The target is a DUF3572 domain-containing protein from Rhizobiaceae, with this sequence: MQGEADALAIVILTWLGSQPDLMGRFLALTGIDVSALRQAAQEPGFGGGLTGFLMNHEPTLMSFCADNDVTVEFVQSCHRLLTGPTEGVWL

The starting binder is an antibody Fv, made of these variable domains: VH: QVQLVQSGAEVKKPGASVKVSCKGSGYDFSNGIIHWVRQAPGQRLEWIGEIKSYSGDTKYNQKFKGRVTLTVDISASTAYMELSSLRSEDTAVYYCARLRVYTDTGTVDFIWGQGTLVTVSS VL: DVVMTQSPLSLPVTPGEPASISCRSSQSPLNDLDFLTLNWYLQKPGQSPQLLIYGVSVRASGVPDRFSGSGSGTDFTLKISRVEAEDVGVYYCMQITADTATFGQGTKVEIK

Co-folded model of the target and the binder:
């Protein structure tokens, strides 16, 4: 379950790398400077930020799902795992 | 089972065109991106371009821009690569491929067609 | 254009022993996203390529855990902890940029 969500996060990040306008939007919304992206990608909660970005804009979510042949339900399930109550245990 | 099945080998003369087909089965063909890659004898793999099945949007390796056209026919579940103004250097095996996410395991793979040999000789 | 350079180009191995393949990108590591765009493929004799590793270090579906990827900047490594007879073939690294994808020359792995 967690491994599935972590793998999807890598797919999303790779997909955003091929989508310069969407990557720019993600960085702007999260406040992450592009120079800090590598470090931010290592932090807990980064995957939840990626899935949340998709889920907050339906056309982006639908494009991602169509490009990668996954269902919206799968993305939603991964988002719940990445942002669920167990995430709060870190602090 | 997800499969990509390509059209058969072709022999062409310099200056001609070739159109290779790639038929998908076992999934909703309107989803995904079809990539095209070639491999000349004894050489490395070379990316040609990609097409989004649902929109027809394309991206091409600049090396082939102006000579390659990628298209899809959703009703036939088939992608096509047409390469024009053929040269002897275009002799290669041409592959189509696509990403697959296995939602039950959360793992990723690339599914490849069997390859199509295109021989360009006078 | 990005050039991907693999080393070694030929790698004779003994089953049960470890193996290591290097891949170097000619492009500067100034783009922080490049670290996530490196894949490894295996092409077994007479077969189409197959994905082994994506995102530098994530194993593809069905790939055994004896395969691992690592690297940063312009230097990347594929390791096989214990080579098996079924691992023979040509290994390619590949890096995606916004505009294109570029493969290395390949490393032919064969049994000694």
């Amino acid at each position: 379950m967690q491994g599935e969500a972590d793998a999807l996060a890598i797919v999303i990040l790779t997909w955003l790398g091929s989508q310069p306008d969407l990557m720019g939007r993600f960085l702007a919304l999260t406040g992450i400077d592009v120079s800090a992206l590598r470090q931010a990608a290592q932090e807990p909660g980064f995957g939840g930020g990626l899935t949340g970005f998709l889920m907050n804009h339906e056309p982006t979510l639908m494009s991602f799902c169509a490009d990668n042949d996954v269902t919206v339900e799968f993305v939603q399930s991964c988002h719940r795992l990445l942002t669920g109550p167990t995430e709060g245990v870190w602090l | 089972q997800v499969q990509l099945v390509q059209s058969g080998a072709e022999v062409k003369k310099p200056g001609a065109s070739v159109k290779v087909s790639c038929k998908g089965s076992g999934y909703d063909f309107s989803n995904g991106i079809i990539h095209w890659v070639r491999q000349a004898p004894g050489q490395r793999l070379e990316w040609i371009g990609e097409i989004k099945s649902y929109s027809g949007d394309t991206k091409y390796n600049q090396k082939f821009k102006g000579r390659v056209t990628l298209t899809v026919d959703i009703s036939a579940s088939t992608a096509y690569m047409e390469l024009s103004s053929l040269r002897s250097e275009d002799t290669a095996v041409y592959y189509c491929a696509r990403l697959r996410v296995y939602t039950d395991t959360g793992t990723v793979d690339f599914i490849w067609g069997q390859g199509t040999l295109v021989t360009v000789s006078s | 254009d990005v050039v991907m350079t693999q080393s070694p180009l030929s790698l004779p191995v003994t089953p049960g022993e470890p193996a290591s393949i290097s891949c170097r990108s000619s492009q500067s590591p100034l783009n922080d996203l490049d670290f996530l765009t490196l894949n490894w493929y295996l092409q077994k004799p007479g077969q189409s390529p197959q994905l082994l590793i994506y995102g530098v270090s994530v194993r593809a579906s069905g790939v055994p855990d004896r395969f691992s990827g690592s690297g940063s900047g312009t230097d990347f490594t594929l390791k096989i902890s214990r080579v098996e007879a079924e691992d023979v073939g040509v290994y390619y690294c590949m890096q995606i940029t916004a505009d294109t994808a570029t493969f290395g020359q390949g490393t032919k792995v064969e049994i000694k």

Binder residues are marked HC for the heavy chain and LC for the light chain, and numbering runs sequentially along each chain rather than following an antibody scheme. All structures and binding outcomes here are computed predictions, not measurements.

The site is mostly helical. In the starting model, the heavy chain meets the acidic end of a target helix and the loop after it, from Ala66 through Asp67 and Asp69 to Val70, and reaches on to Phe74. The light chain covers a more hydrophobic surface formed by the target's Ile10, Leu13, Met23 and Leu37, with Arg38 alongside. Each variant is built on the running best and compared with it, beginning with the starting design.

The first variant has threonine in place of HC Ile33, and the modelled interface deteriorates. The isoleucine, in CDR-H1, rests against target Asp67. Threonine keeps the branched shape but is smaller and more polar, so it may fill that space less well. The variant cannot be placed reliably on the target, which leaves that explanation an inference.

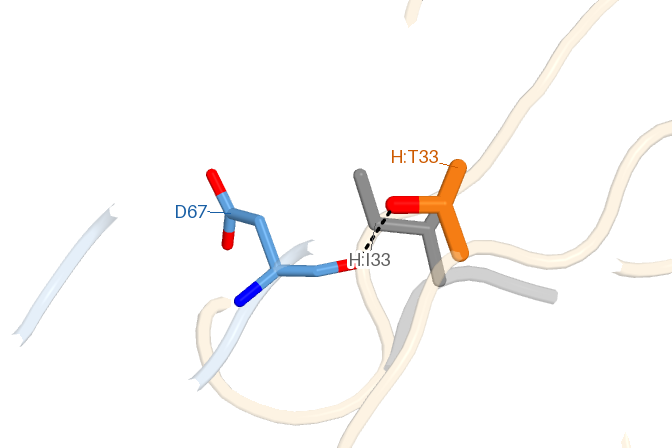
Threonine in place of HC Ile33 beside target Asp67, with the old side chain in gray, the new one in orange and the target in blue. Here and below, any dashes link polar atoms that lie close in one sampled model; the text follows the consensus of the predictions, so the two can differ.

Tyrosine in place of HC Asp104, in CDR-H3, is predicted to impair binding. The aspartate only grazes target Glu4, and the tyrosine has no dependable position, so the contacts do not explain the result. Removing an acid from the neighborhood of another acid sounds helpful, but this replacement also brings much more bulk.

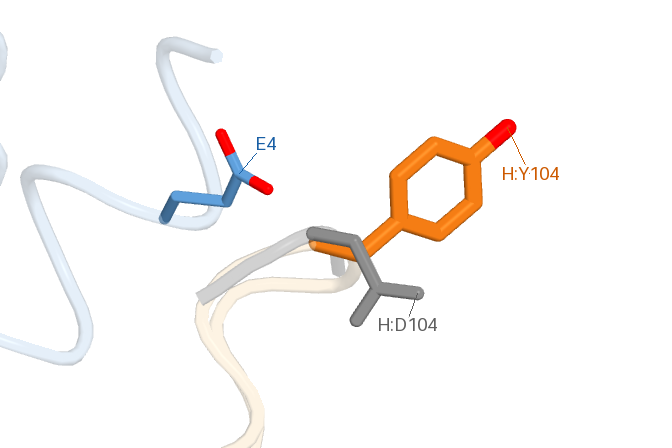
Tyrosine in place of HC Asp104, with target Glu4.

With phenylalanine in place of HC Gly106, predicted binding is about the same. This CDR-H3 glycine lies at the fringe of target Glu4 and Ala7, whereas the ring settles against Glu4, Phe74 and Cys78. Elsewhere, HC Lys59 gains a hydrogen bond to the backbone of target Ser18, and HC Val101 reaches target Phe74. The added contact brings no clear advantage, and the change is not carried forward.

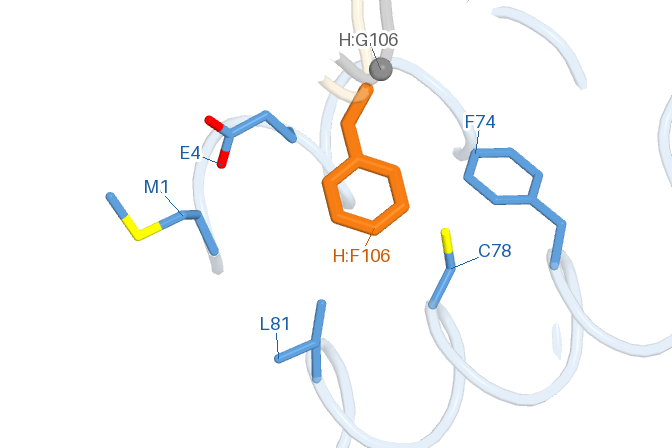
Phenylalanine in place of HC Gly106, with target residues including Glu4, Phe74 and Cys78.

The next variant combines glutamate in place of HC Gly32, tyrosine in place of HC Ile33, glutamine in place of HC Arg98 and aspartate in place of LC Gly55. It is expected to be a much weaker binder. In the running best, HC Gly32 makes a backbone-to-backbone hydrogen bond with target Ala66, HC Ile33 leans on target Asp67, and HC Arg98 forms a salt bridge with target Asp69. LC Gly55 just brushes target Ile10. No trustworthy arrangement emerges for the variant. Adding acids while removing a positive charge plausibly suits this acidic site poorly, though no single change can be blamed.

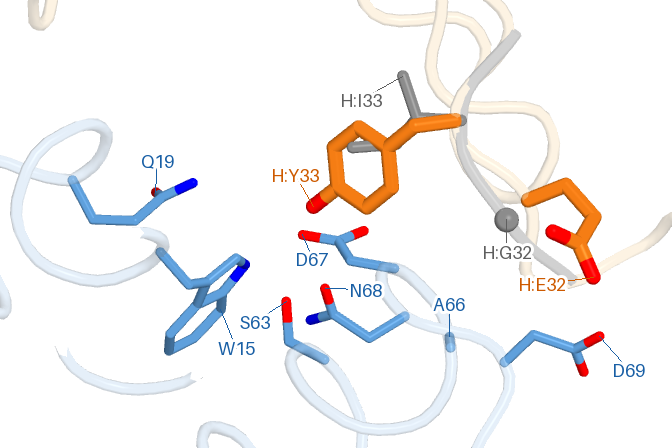
Tyrosine in place of HC Ile33 and glutamate in place of HC Gly32, laid onto the earlier design's pose near target Ala66, Asp67 and Asp69.

Another combination puts leucine in place of HC Ile33, tyrosine in place of HC Leu99, lysine in place of LC Leu33 and tyrosine in place of LC Phe35. The modelled interface deteriorates sharply. Beforehand, LC Leu33 nestles against target Met23 and Leu37, and its CDR-L1 neighbor Phe35 lies along target Arg38. HC Ile33 meets target Asp67, while HC Leu99 skims target Asn68. A charged lysine on a hydrophobic patch is one possible cost, but the new contacts are uncertain and the effects cannot be separated.

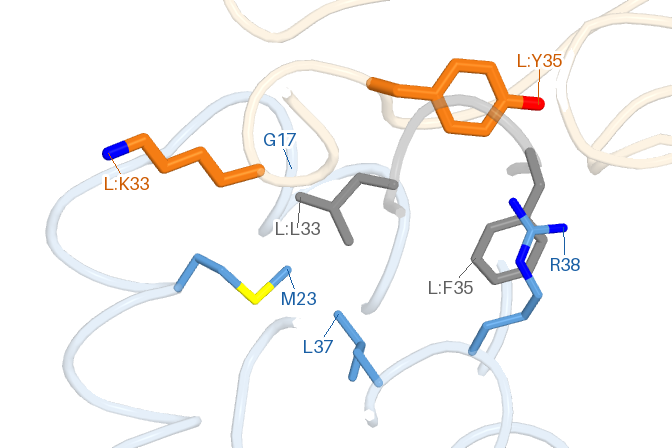
Tyrosine in place of LC Phe35 and lysine in place of LC Leu33, overlaid on the earlier pose with target Gly17, Met23, Leu37 and Arg38.

Leucine in place of HC Gly32, on its own, is predicted to impair binding severely. The glycine's hydrogen bond to target Ala66 brings the two backbones close together. The model finds no convincing fit with leucine, whose side chain may crowd that approach or alter the shape of CDR-H1. Even a contact made through the backbone can depend on which residue is there.

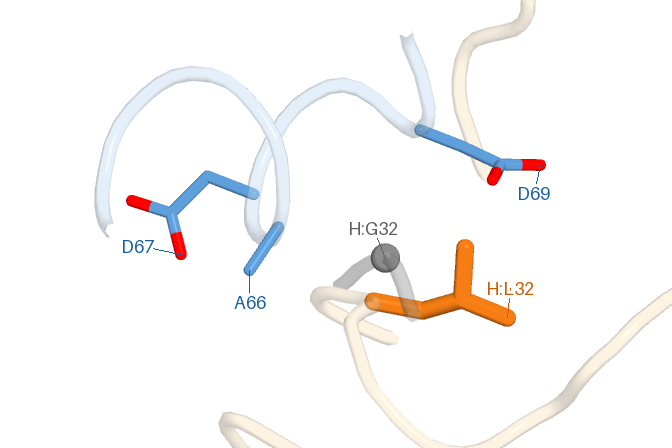
Leucine in place of HC Gly32, laid onto the earlier pose beside target Ala66, Asp67 and Asp69.

A variant with glycine in place of HC Arg98 is expected to be a far weaker binder. The arginine sits at the base of CDR-H3 and pairs with target Asp69. Glycine has no side chain to make that salt bridge, and the variant's placement becomes uncertain. The lost charge pairing is a likely cause, perhaps along with a floppier loop.

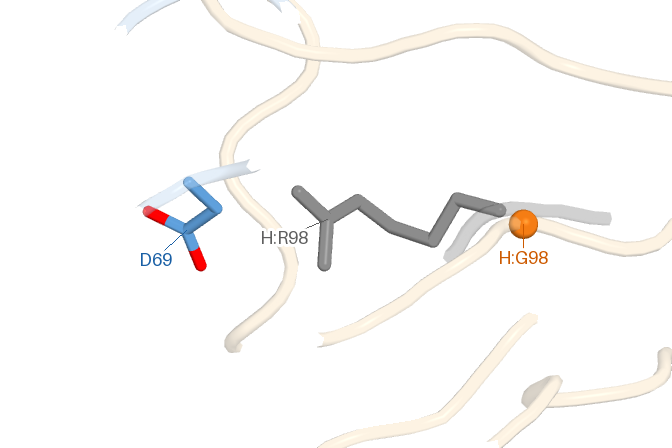
Glycine in place of HC Arg98, with target Asp69.

Next come alanine in place of HC Gly32, arginine in place of HC Tyr54, tyrosine in place of HC Leu99 and phenylalanine in place of LC Tyr54. Together they are predicted to impair binding. HC Tyr54, in CDR-H2, hydrogen-bonds to target Ser63 and Asp67 in the running best, and the framework residue LC Tyr54 sits against target Ile10. The other changes fall at the backbone contact with target Ala66 and the faint one with Asn68. Without a reliable model of the new complex, the loss cannot be assigned to any of them.

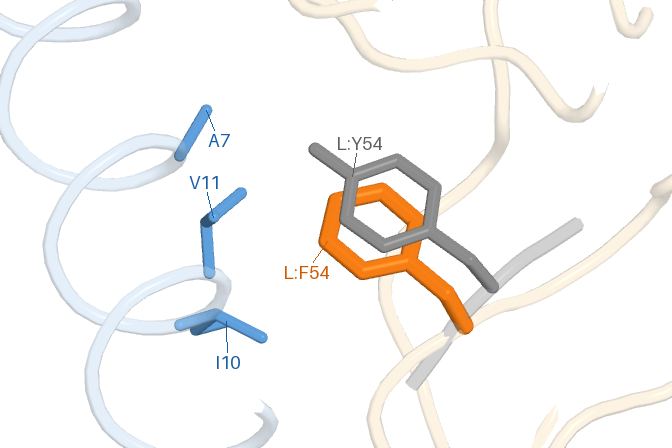
Phenylalanine in place of LC Tyr54, with target Ala7, Ile10 and Val11.

With serine in place of HC Asn31, valine in place of HC Arg100, leucine in place of LC Asp32 and aspartate in place of LC Leu36, the modelled interface deteriorates. HC Asn31 hydrogen-bonds to target Asp69, and LC Leu36 makes a hydrophobic contact with target Leu13. HC Arg100 has no consistent partner, and LC Asp32 only skirts the target around Val34 and Ser35. Shortening the asparagine or putting an acid beside target Leu13 could each hurt, but the variant's geometry is too unsettled to tell.

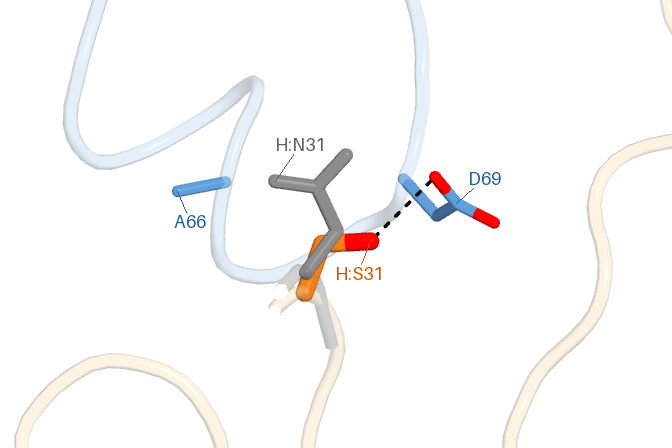
Serine in place of HC Asn31, with target Ala66 and Asp69.

Tryptophan in place of HC Thr103 is expected to give a weaker binder. The threonine, in CDR-H3, touches target Phe74. A large aromatic ring might seem a natural partner for phenylalanine, yet no well-defined complex results. Tryptophan may simply be too bulky for this spot.

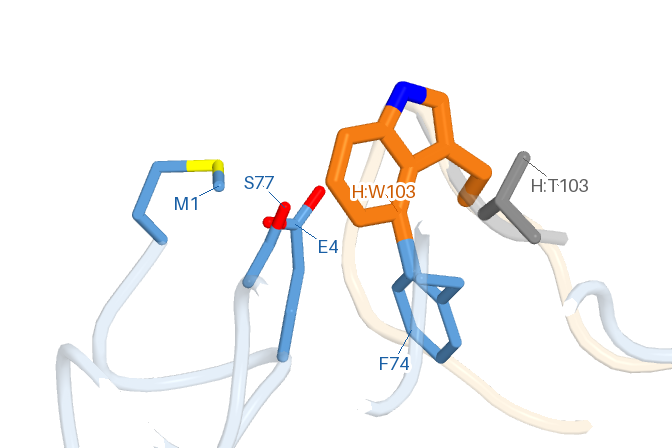
Tryptophan in place of HC Thr103, with target Met1, Glu4, Phe74 and Ser77.

With glutamate in place of HC Thr103, the modelled interface improves greatly. Glutamate keeps the contact with target Phe74, lies against Thr71, and hydrogen-bonds to both the side chain and the backbone of that threonine. HC Val101 also gains contact with target Phe74. The likely advantage is reach combined with chemistry: the carbon stem supplies packing while the carboxylate accepts hydrogen bonds from the target loop. This variant becomes the running best.

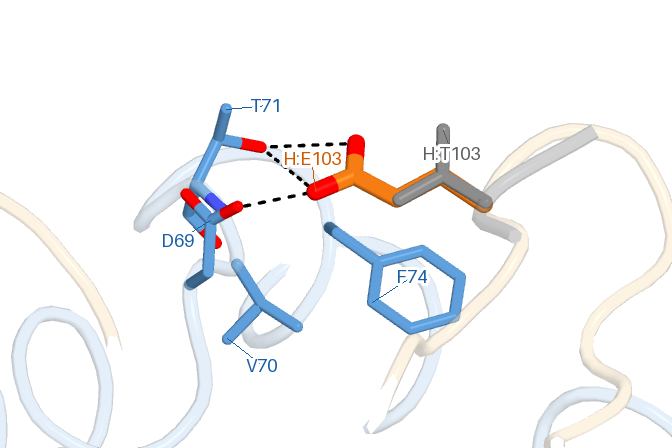
Glutamate in place of HC Thr103, with target Asp69, Val70, Thr71 and Phe74.

On that background, a variant carries aspartate in place of HC Lys52, leucine in place of HC Glu103, leucine in place of HC Gly106 and valine in place of LC Leu36. It is predicted to impair binding heavily. The changes remove the carboxylate that bonds to target Thr71 and turn the salt-bridge partner of target Asp67 into a like charge. They also add bulk near target Glu4 and shorten the side chain facing Leu13. The lost polar pairings are plausible causes, though the model offers no firm structure to check.

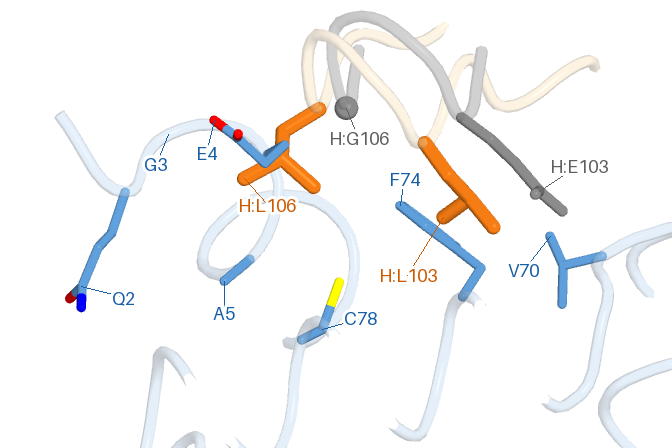
Leucine in place of both HC Glu103 and HC Gly106, overlaid on the earlier pose with target residues including Glu4, Val70 and Phe74.

Isoleucine in place of HC Glu103, asparagine in place of HC Thr105, tyrosine in place of LC Leu33 and methionine in place of LC Leu36 are together expected to make a much weaker binder. Isoleucine cannot reproduce the glutamate's hydrogen bonds, and the light-chain changes reshape side chains facing target Leu13, Met23 and Leu37. HC Thr105 has only a glancing contact with target Glu4 to lose. Where the new residues sit is unresolved, as is each one's share of the result.

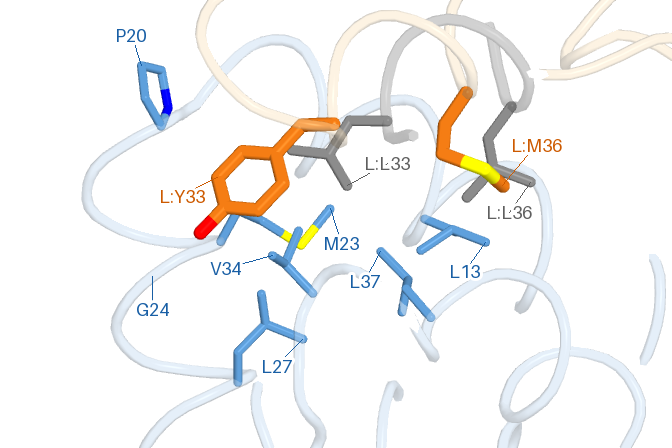
Tyrosine in place of LC Leu33 and methionine in place of LC Leu36, with target residues including Leu13, Met23 and Leu37.

When the only change is valine in place of HC Glu103, the modelled interface deteriorates badly. Valine could in principle still touch target Phe74, but its side chain cannot hydrogen-bond to Thr71, and the variant has no secure placement. This isolated change suggests that glutamate's length and polar tip matter more here than hydrophobic surface does.

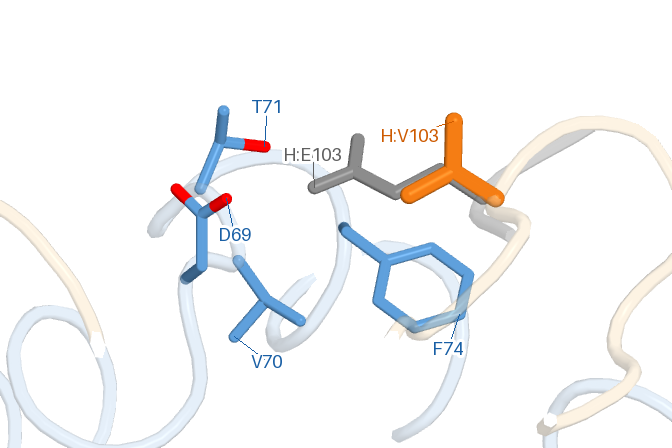
Valine in place of HC Glu103, with target Asp69, Val70, Thr71 and Phe74.

Alanine in place of HC Val101 is predicted to impair binding greatly. In the running best, this CDR-H3 valine fits against target Val70 and Phe74. Trimming it to a methyl group probably leaves that hydrophobic patch poorly filled, although the new complex is too uncertain to show a gap.

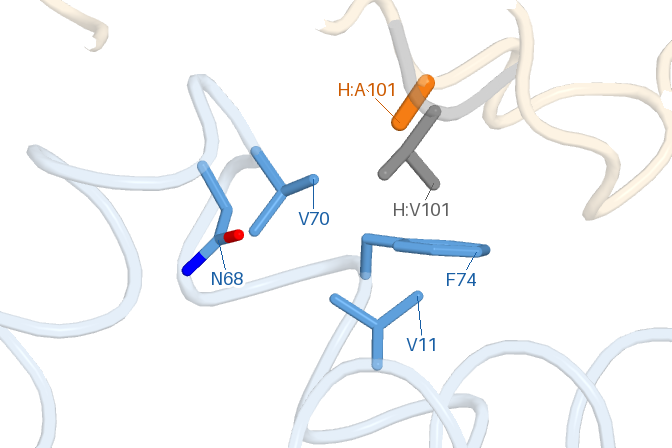
Alanine in place of HC Val101, with target Val11, Asn68, Val70 and Phe74.

The variant with lysine in place of HC Asn31 is expected to be a stronger binder. Lysine gives up the asparagine's hydrogen bond to target Asp69 but stays against that residue and also reaches Ala66. Meanwhile, HC Val101 loses its contact with target Phe74. These contacts do not clearly explain the gain. A positive charge may suit the acidic surroundings even though no salt bridge appears. The lysine joins HC Glu103 in the running best.

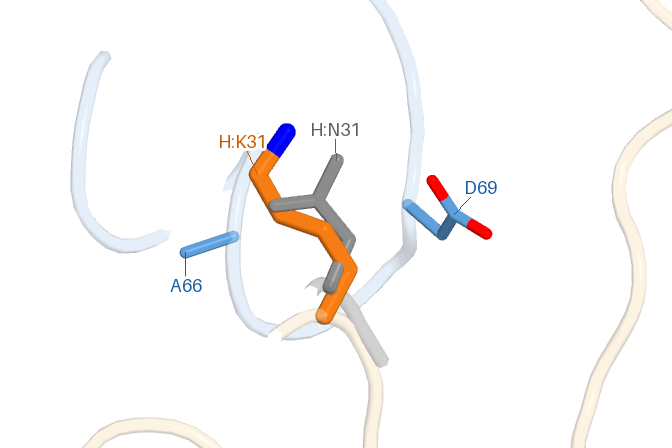
Lysine in place of HC Asn31, with target Ala66 and Asp69.

The next variant has arginine in place of HC Lys31, serine in place of HC Tyr54, tyrosine in place of LC Leu30 and serine in place of LC Leu36. The modelled interface improves. Where lysine only rests against the target, arginine forms a salt bridge with Asp69 and hydrogen-bonds to the backbone of Cys65 and Val70, a job suited to its broad guanidinium group. HC Ser54 gives up the tyrosine's contact with target Ala66 and only grazes Asp67.

Neither of the replaced light-chain leucines has a steady contact in the preceding design. Now LC Tyr30 lies against target Ser35, and the backbone of LC Ser36 hydrogen-bonds to target Arg38. LC Phe35 gains contact with target Gly17 and Met23, and HC Val101 regains target Phe74. The credit belongs to the set, and all four changes enter the running best.

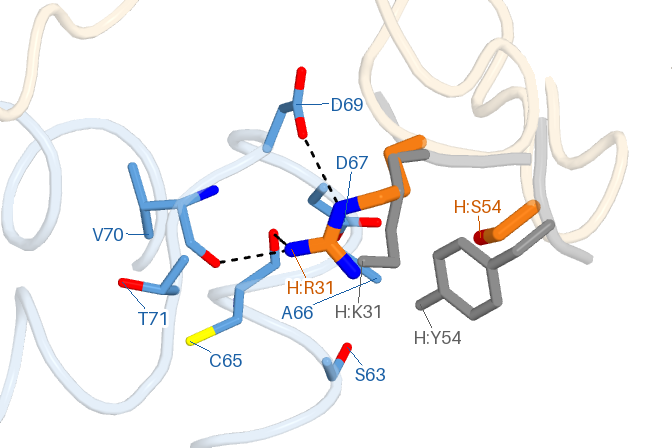
Arginine in place of HC Lys31 and serine in place of HC Tyr54, with target residues including Cys65, Ala66, Asp67, Asp69 and Val70.

Leucine in place of LC Asp34 leaves predicted binding essentially unchanged. The aspartate, in CDR-L1, scarcely reaches target Val34, and the leucine finds no lasting partner. The position seems to contribute little with either side chain, and the aspartate stays.

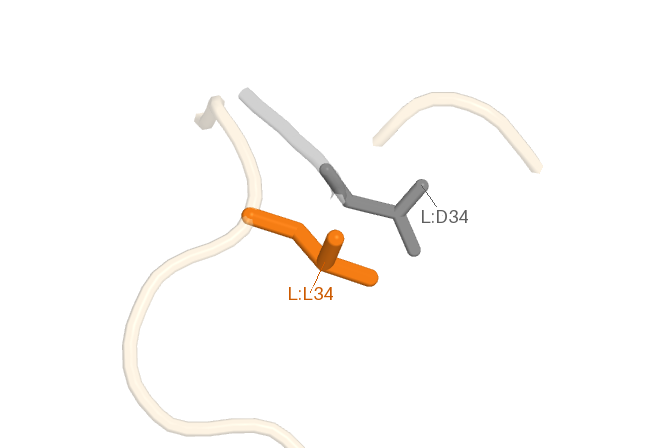
Leucine in place of LC Asp34, with no target residue near enough to be drawn.

The best design overall therefore differs from the start by HC Arg31, Ser54 and Glu103 and by LC Tyr30 and Ser36. Its interface is modelled with confidence, and it is expected to be a much stronger binder than the starting design.

Its sequence is: VH: QVQLVQSGAEVKKPGASVKVSCKGSGYDFSRGIIHWVRQAPGQRLEWIGEIKSSSGDTKYNQKFKGRVTLTVDISASTAYMELSSLRSEDTAVYYCARLRVYEDTGTVDFIWGQGTLVTVSS VL: DVVMTQSPLSLPVTPGEPASISCRSSQSPYNDLDFSTLNWYLQKPGQSPQLLIYGVSVRASGVPDRFSGSGSGTDFTLKISRVEAEDVGVYYCMQITADTATFGQGTKVEIK

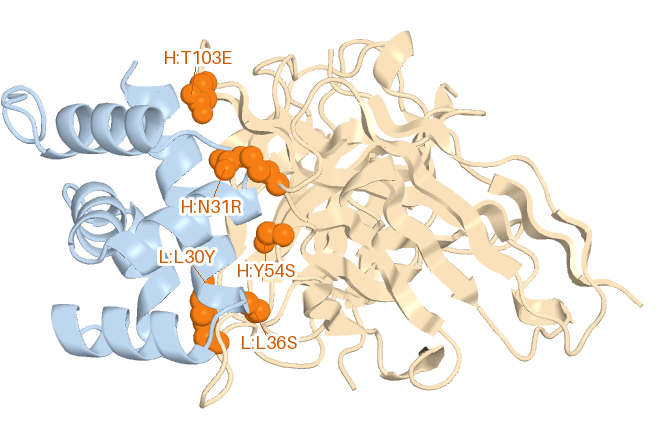
The whole final complex, with the target in pale blue, the binder in pale orange and the side chains that differ from the start as orange spheres.

Against this target, the predictions favor positive side chains around the acidic helix end: arginines at HC 31 and 98 for target Asp69, and lysine at HC 52 for target Asp67. Close by, they favor glycine at HC 32 for the backbone approach to target Ala66, and isoleucine at HC 33. In CDR-H3, they favor valine at HC 101 against target Val70 and Phe74, and glutamate at HC 103 to hydrogen-bond with target Thr71. Single changes support the choices at HC 32, 33, 98, 101 and 103, while the case for HC Arg31 and Lys52 rests on contacts and combined changes.

On the light chain, where the evidence is less direct, the best model covers the target's helices with aromatic and hydrophobic side chains. LC Phe35 meets target Leu13, Gly17, Met23 and Leu37, LC Tyr54 and Val58 surround target Ile10, and LC Tyr30 sits at target Ser35.

The predictions argue against bulk at HC 32, smaller side chains at HC 33 and 101, loss of the arginine at HC 98, hydrophobic replacements at HC 103 and tyrosine at HC 104. They give no clear reward for extra hydrophobic surface at HC 106 or LC 34, and instead favor side chains whose size and chemistry match a particular partner on the target.